Interviewer: The target is cytochrome C from Pseudomonadota.

Target sequence: MFSEGNVLNRTTALPRLAWAGIAFVGTLLPISSFADDQDVRDYRSHIMKTMGEQFAALNQISKGKAPAADVATQAEVLRITAGVAKVAFTPKVLGGEAKPEVWDKWDDFSKRLDELVAAATDVSKAAKQGGVAAVTPKLSSLSCKGCHDVYRVQKK

Starting minibinder: QNEDEDEDGWGFDYDKMEDEFNKDMKVAEKIVEKMIKNGKVKSPEAAPAAIQALYQLLQQLKKQ

Modelled complex:
């Protein structure tokens, strides 16, 4: 009556799956060795622009020009994206809009990114607890320009 | 000629947007601070909603 036990008792086929697992190990070799310096610069730019768009979306919501119900989602995406910024700048690749001071003063730059993550986390928590009204005054804590004045190539 | 308001050619300057937001937010916060002192806002817990409302009003006035 229990044909299910027959399926489980066919464990003798598992040894063949074990050698298939070795083949999987061979396909898991690192793939990450192809990024060049421009790829690194482009990724940093994408991360910074993504945070900029999330701030812009939150600003629209704060103005009443976009759905209030989206505030928690937009704040959470900002928090998640802020969490990747340090990783994006960890490779010392000069150029783009990043000044060399980013790496010459890495401890300060890294600390400012940690503070950004903390501020974005507070914004996301405020969105979940108190909606747009709680978020709006907290957006001032993000301080994007303050970091850019020190670490981004100035234009005019 | 133009002040190069868009350095990336995409028509958007996030630092400028943040500066405008912070300036308008500081105005709203100062008004609400006075409203708390005057009793028109009952408590600090009501401040975020009052600030957000004033921020929205400031944006409407700038469009007119």
């Amino acid at each position: 009556m229990f044909s299910e036990g027959n399926v489980l008792n066919r464990t003798t086929a598992l040894p063949r799956l074990a050698w298939a697992g070795i083949a999987f190990v061979g396909t898991l070799l690192p793939i990450s060795s192809f990024a060049d310096d421009q790829d690194v610069r482009d990724y940093r730019s994408h991360i910074m622009k993504t945070m900029g768009e999330q701030f812009a979306a939150l600003n629209q919501i704060s103005k009443g020009k976009a759905p209030a119900a989206d505030v928690a989602t937009q704040a959470e995406v900002l928090r998640i994206t802020a969490g990747v910024a340090k990783v994006a700048f960890t490779p010392k690749v000069l150029g783009g809009e990043a000044k060399p001071e980013v790496w010459d003063k890495w401890d300060d730059f890294s600390k400012r990114l940690d503070e950004l993550v903390a501020a974005a986390t507070d914004v996301s928590k405020a969105a979940k607890q108190g909606g747009v009204a709680a978020v709006t005054p907290k957006l001032s804590s993000l301080s994007c320009k303050g970091c850019h004045d020190v670490y981004r190539v100035q234009k005019k | 000629q133009n002040e190069d308001e868009d350095e990336d050619g995409w028509g958007f300057d996030y630092d400028k947007m943040e500066d405008e937001f912070n300036k308008d937010m500081k105005v709203a916060e100062k008004i609400v601070e006075k409203m708390i002192k005057n009793g028109k806002v009952k408590s600090p817990e009501a401040a975020p909603a009052a600030i957000q409302a004033l921020y929205q009003l400031l944006q409407q006035l700038k469009k007119q």

Designer: Every structure and binding outcome here comes from prediction, not measurement.

Interviewer: If K63E is the only change to the binder, does binding stay the same?

Designer: No, it is predicted to increase. The binder's K63, on helix 3, puts a positive charge beside the target's K65. Glutamate turns that likely repulsion into a salt bridge, and the mutation is kept.

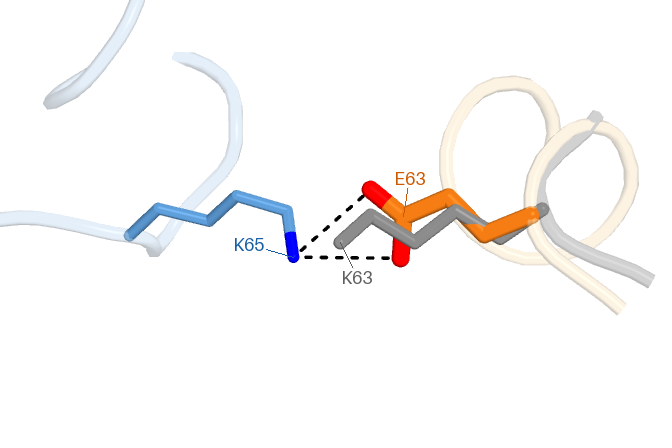
K63E beside target K65, with the old side chain gray, the new one orange and the target blue. In every panel, a dashed line is a polar contact in that particular model; the text counts only contacts that most of the models share.

Interviewer: How does the Y55F variant compare with the best design so far?

Designer: It is predicted to bind more weakly, so tyrosine stays. Both rings reach from helix 3 to target S62, K63 and T136, but phenylalanine lacks the hydroxyl that hydrogen-bonds to target N59. That bond probably accounts for the difference.

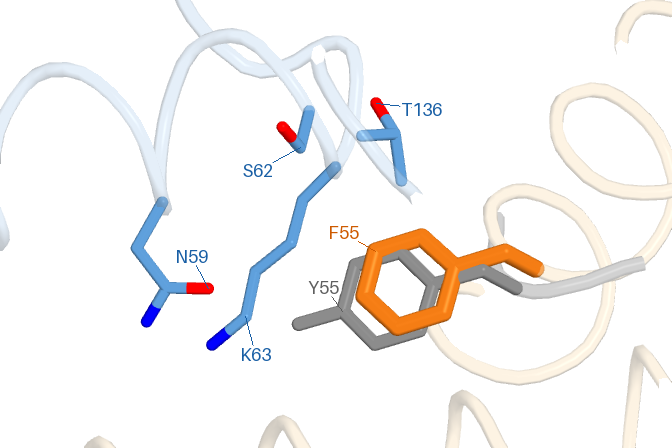
Y55F with target N59, S62, K63 and T136.

Interviewer: What is your verdict on M25Q?

Designer: Unfavourable; computed binding goes down, and it is dropped. Methionine on helix 2 rests against target T136 and P137, whereas the glutamine variant cannot be placed reliably. I infer that this patch prefers a nonpolar partner.

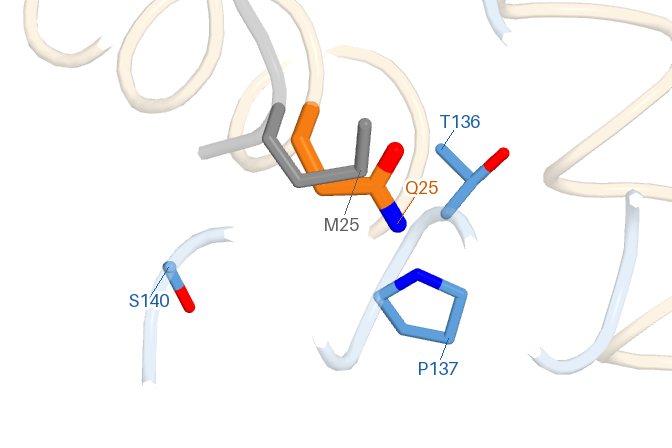
M25Q with target T136, P137 and S140.

Interviewer: Is D15N with F21L expected to enhance or reduce affinity?

Designer: Neither, and the pair is left behind. On helix 2, asparagine gives up a salt bridge to target R152 and a hydrogen bond to H148, but removes a negative charge near D149. Leucine keeps target F55 and L139, exchanging T136 and S140 for N59. Gains and losses may cancel.

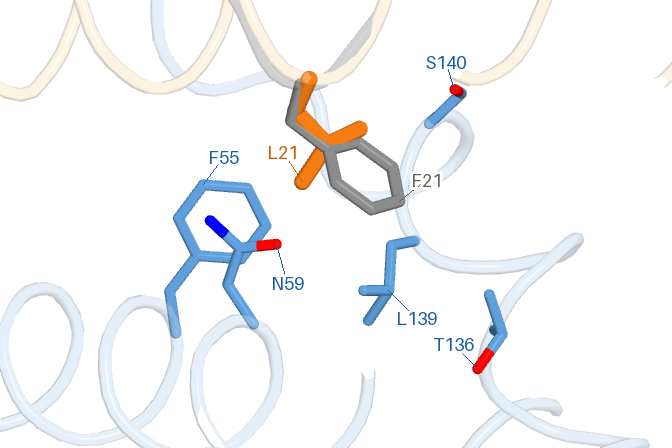
F21L with target F55, N59, T136, L139 and S140.

Interviewer: With E18M alone, does binding stay the same?

Designer: Yes, in the prediction, so it is not adopted. Methionine loses glutamate's hydrogen bonds to the target backbone at S143, C144 and K145, yet still lies against F55 and C144. Those bonds may barely repay the cost of taking a charge out of water.

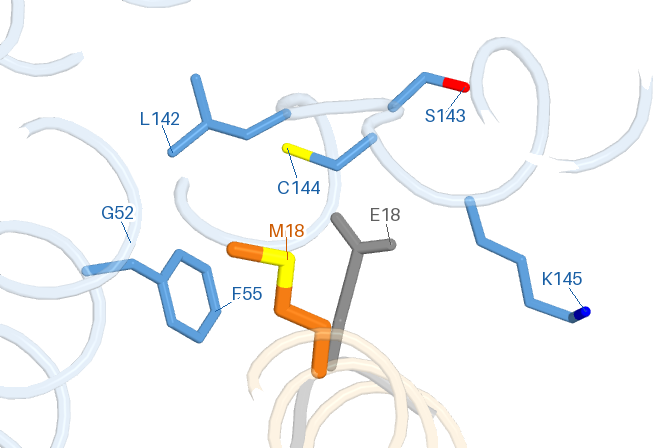
E18M with target F55, S143, C144 and K145.

Interviewer: How does a variant with W10Q and Q59W bind?

Designer: About like the best design so far, as modelled, and neither mutation is kept. Binder loop position 10 loses its contact with target E97. At position 59 on helix 3, tryptophan meets target K63 as glutamine does, so the extra bulk finds no new partner.

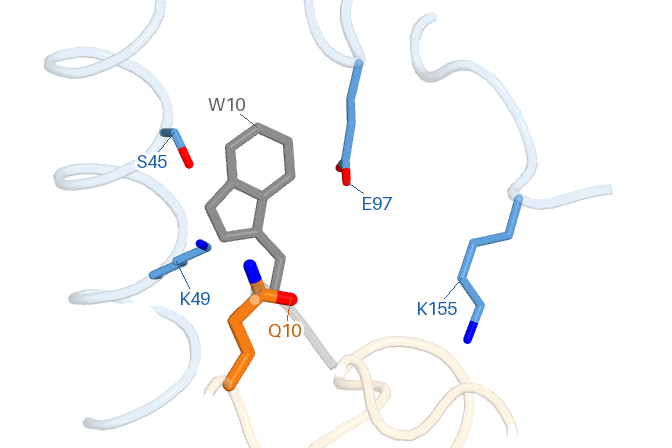
W10Q with target S45, K49, E97 and K155.

Interviewer: What verdict do you give Y14L with D19F?

Designer: Neutral; predicted binding is flat, and the pair is set aside. On helix 2, leucine trades tyrosine's hydrogen bond to target E53 for packing against F55 and C144. Phenylalanine loses aspartate's contact with target K145 and finds no stable replacement.

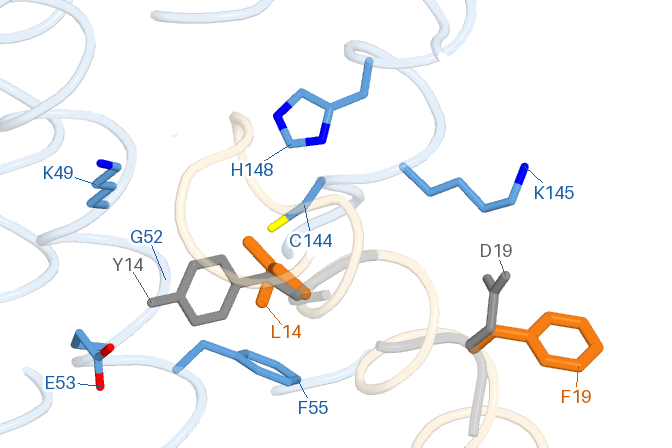
Y14L and D19F with target G52, E53, F55, C144 and K145.

Interviewer: Should M25L raise or lower affinity?

Designer: It is expected to raise it, and it carries forward. Leucine touches the same target residues, T136 and P137, while binder N22 loses a hydrogen bond to target S140, so the contacts don't explain the gain. Perhaps a less flexible nonpolar side chain costs less to hold in place.

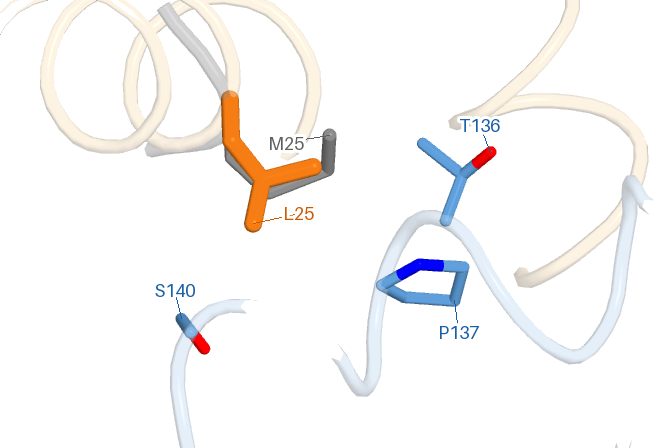
M25L with target T136, P137 and S140.

Interviewer: If F12Y and Q52H come together, is binding unchanged?

Designer: No, computed binding increases, and both are kept. On helix 3, histidine still sits against target V132, A133 and T136, but hydrogen-bonds to T136 instead of the S62 backbone. Binder I51 also gains contact with target P137. Position 12 has no stable contact either way, so histidine is the likelier cause, though no variant isolates it.

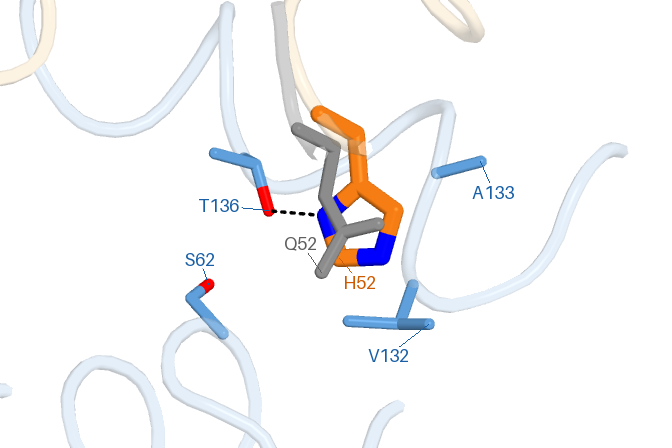
Q52H with target S62, V132, A133 and T136.

Interviewer: How does W10Y with Q56I compare with the best design so far?

Designer: Its predicted binding is weaker, so both are dropped. Here the binder's W10 nestles among target residues including M48, F89, E97 and R152, while tyrosine reaches only K49. On helix 3, isoleucine loses glutamine's hydrogen bond to the target's S62 backbone. Either mutation could be responsible.

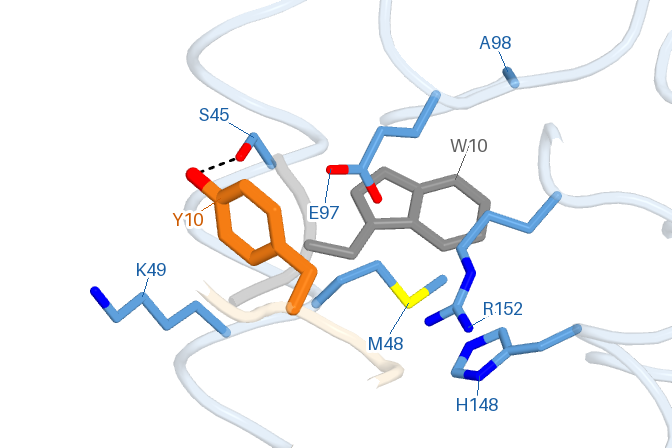
W10Y with target M48, K49, E97 and R152.

Interviewer: And your verdict on E29S?

Designer: Neutral; modelled binding holds level, and glutamate stays. This helix 2 residue only grazes target P137, and serine makes no lasting contact, so there seems little to lose.

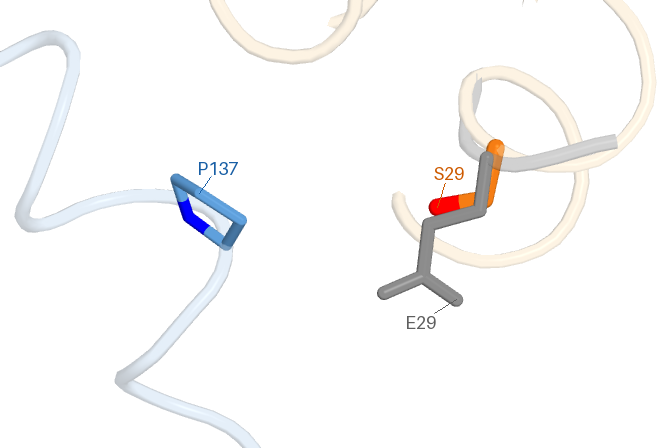
E29S with target P137.

Interviewer: Is Q56I by itself expected to enhance or reduce affinity?

Designer: To reduce it greatly, so it is rejected. Isoleucine still touches target K63, but its side chain cannot hydrogen-bond to the S62 backbone. Binder H52 switches its bond from target T136 to that backbone, and binder I51 leaves target P137. Glutamine may therefore help position this stretch of helix 3.

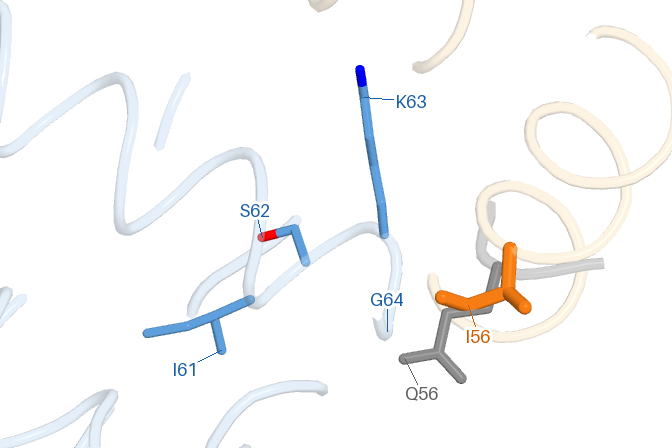
Q56I with target I61, S62, K63 and G64.

Interviewer: With E18Q and F21I as the only differences, does binding stay the same?

Designer: No, it is predicted to increase, and both carry forward. Glutamine keeps the hydrogen bonds to the target backbone at C144 and K145 and adds one at L142, plausibly because an amide can donate as well as accept. Isoleucine meets target F55, N59 and L139, as leucine does in the earlier variant. I can't assign the gain to either alone.

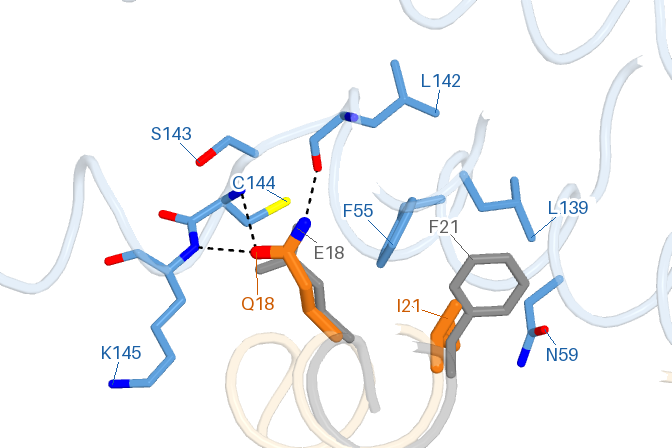
E18Q and F21I with target F55, N59, L139, L142, C144 and K145.

Interviewer: How does W10Y fare on its own?

Designer: It is predicted to bind much like the best design so far, and tryptophan stays. Neither ring holds a steady target contact in this comparison. The loop's contacts vary between models, which suggests it is an unreliable anchor.

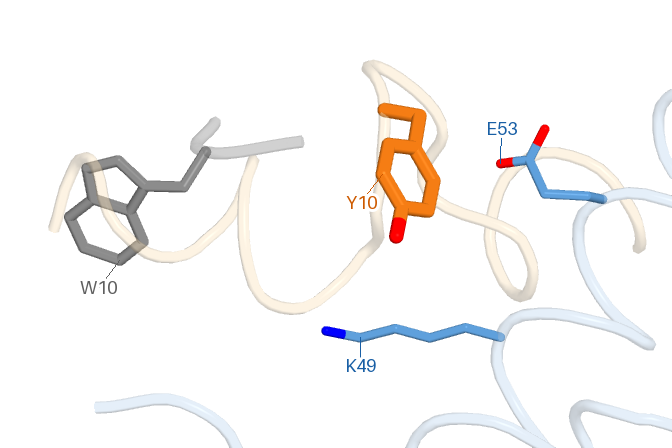
W10Y with target K49 and E53, the old binder laid onto the new pose.

Interviewer: What is the verdict on Q1S, Y14L and P48A together?

Designer: Favourable; computed binding goes up, and all three are kept. Leucine again exchanges target E53 for F55 and C144, and binder Y12 gains contact with target R152. Position 1 has no stable contact, and position 48 on helix 3 only brushes the target around A133 and P137, before and after. Since Y14L is neutral alongside D19F, I can't credit leucine alone.

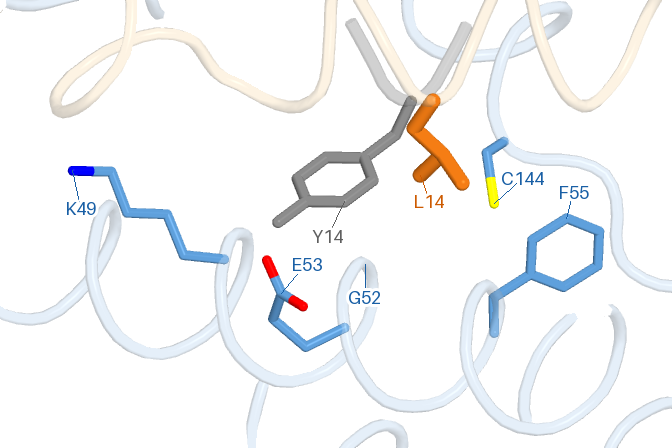
Y14L with target G52, E53, F55 and C144.

Interviewer: Should E7D with Y55E strengthen or weaken binding?

Designer: The pair is expected to weaken it sharply and is discarded. The variant has no dependable bound arrangement. Binder E7, on helix 1, has no steady contact to lose, whereas Y55 bonds to target N59 and lies against S62 and T136. Replacing that ring with a charge is the likelier cause, though it isn't tested alone.

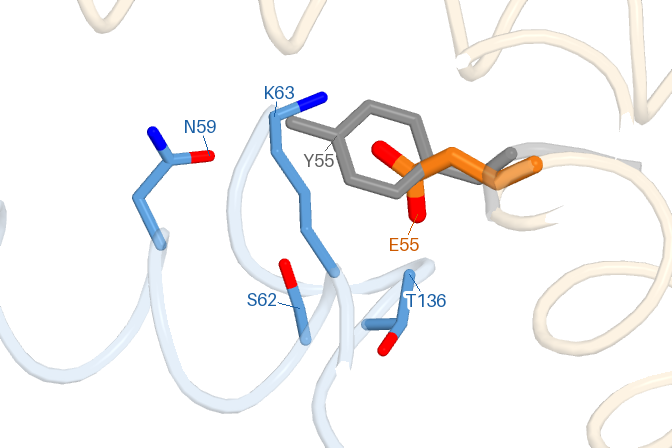
Y55E with target N59, S62, K63 and T136.

Interviewer: Which design comes out best overall?

Designer: The one carrying Q1S, F12Y, Y14L, E18Q, F21I, M25L, P48A, Q52H and K63E. It is predicted to bind far better than the start, with a confidently modelled interface.

Final sequence: SNEDEDEDGWGYDLDKMQDEINKDLKVAEKIVEKMIKNGKVKSPEAAAAAIHALYQLLQQLKEQ

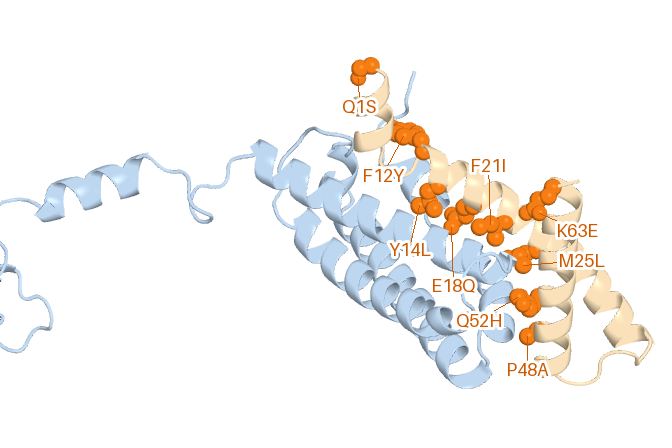
The final complex, with the target pale blue, the binder pale orange and side chains that differ from the start as orange spheres.

Interviewer: What does this target want from a binder?

Designer: The predictions favor an interface carried by helices 2 and 3. On helix 2, nonpolar L14, M17 and I21 surround target F55, and L25 covers target T136. The neutral amide of binder Q18 bonds to the target backbone at L142, C144 and K145.

On helix 3, they favor hydrogen-bonding side chains: Y55 to target N59, Q56 to the target's S62 backbone, and H52 to target T136. An acidic residue at binder position 63 complements target K65. Single mutations support L25, Y55, Q56 and E63, while L14, Q18, I21 and H52 are supported only in combinations.

They argue against glutamine at binder position 25, a positive charge at 63, and losing the hydrogen bonds at 55 or 56. Extra bulk at 59 and serine at 29 show no predicted benefit.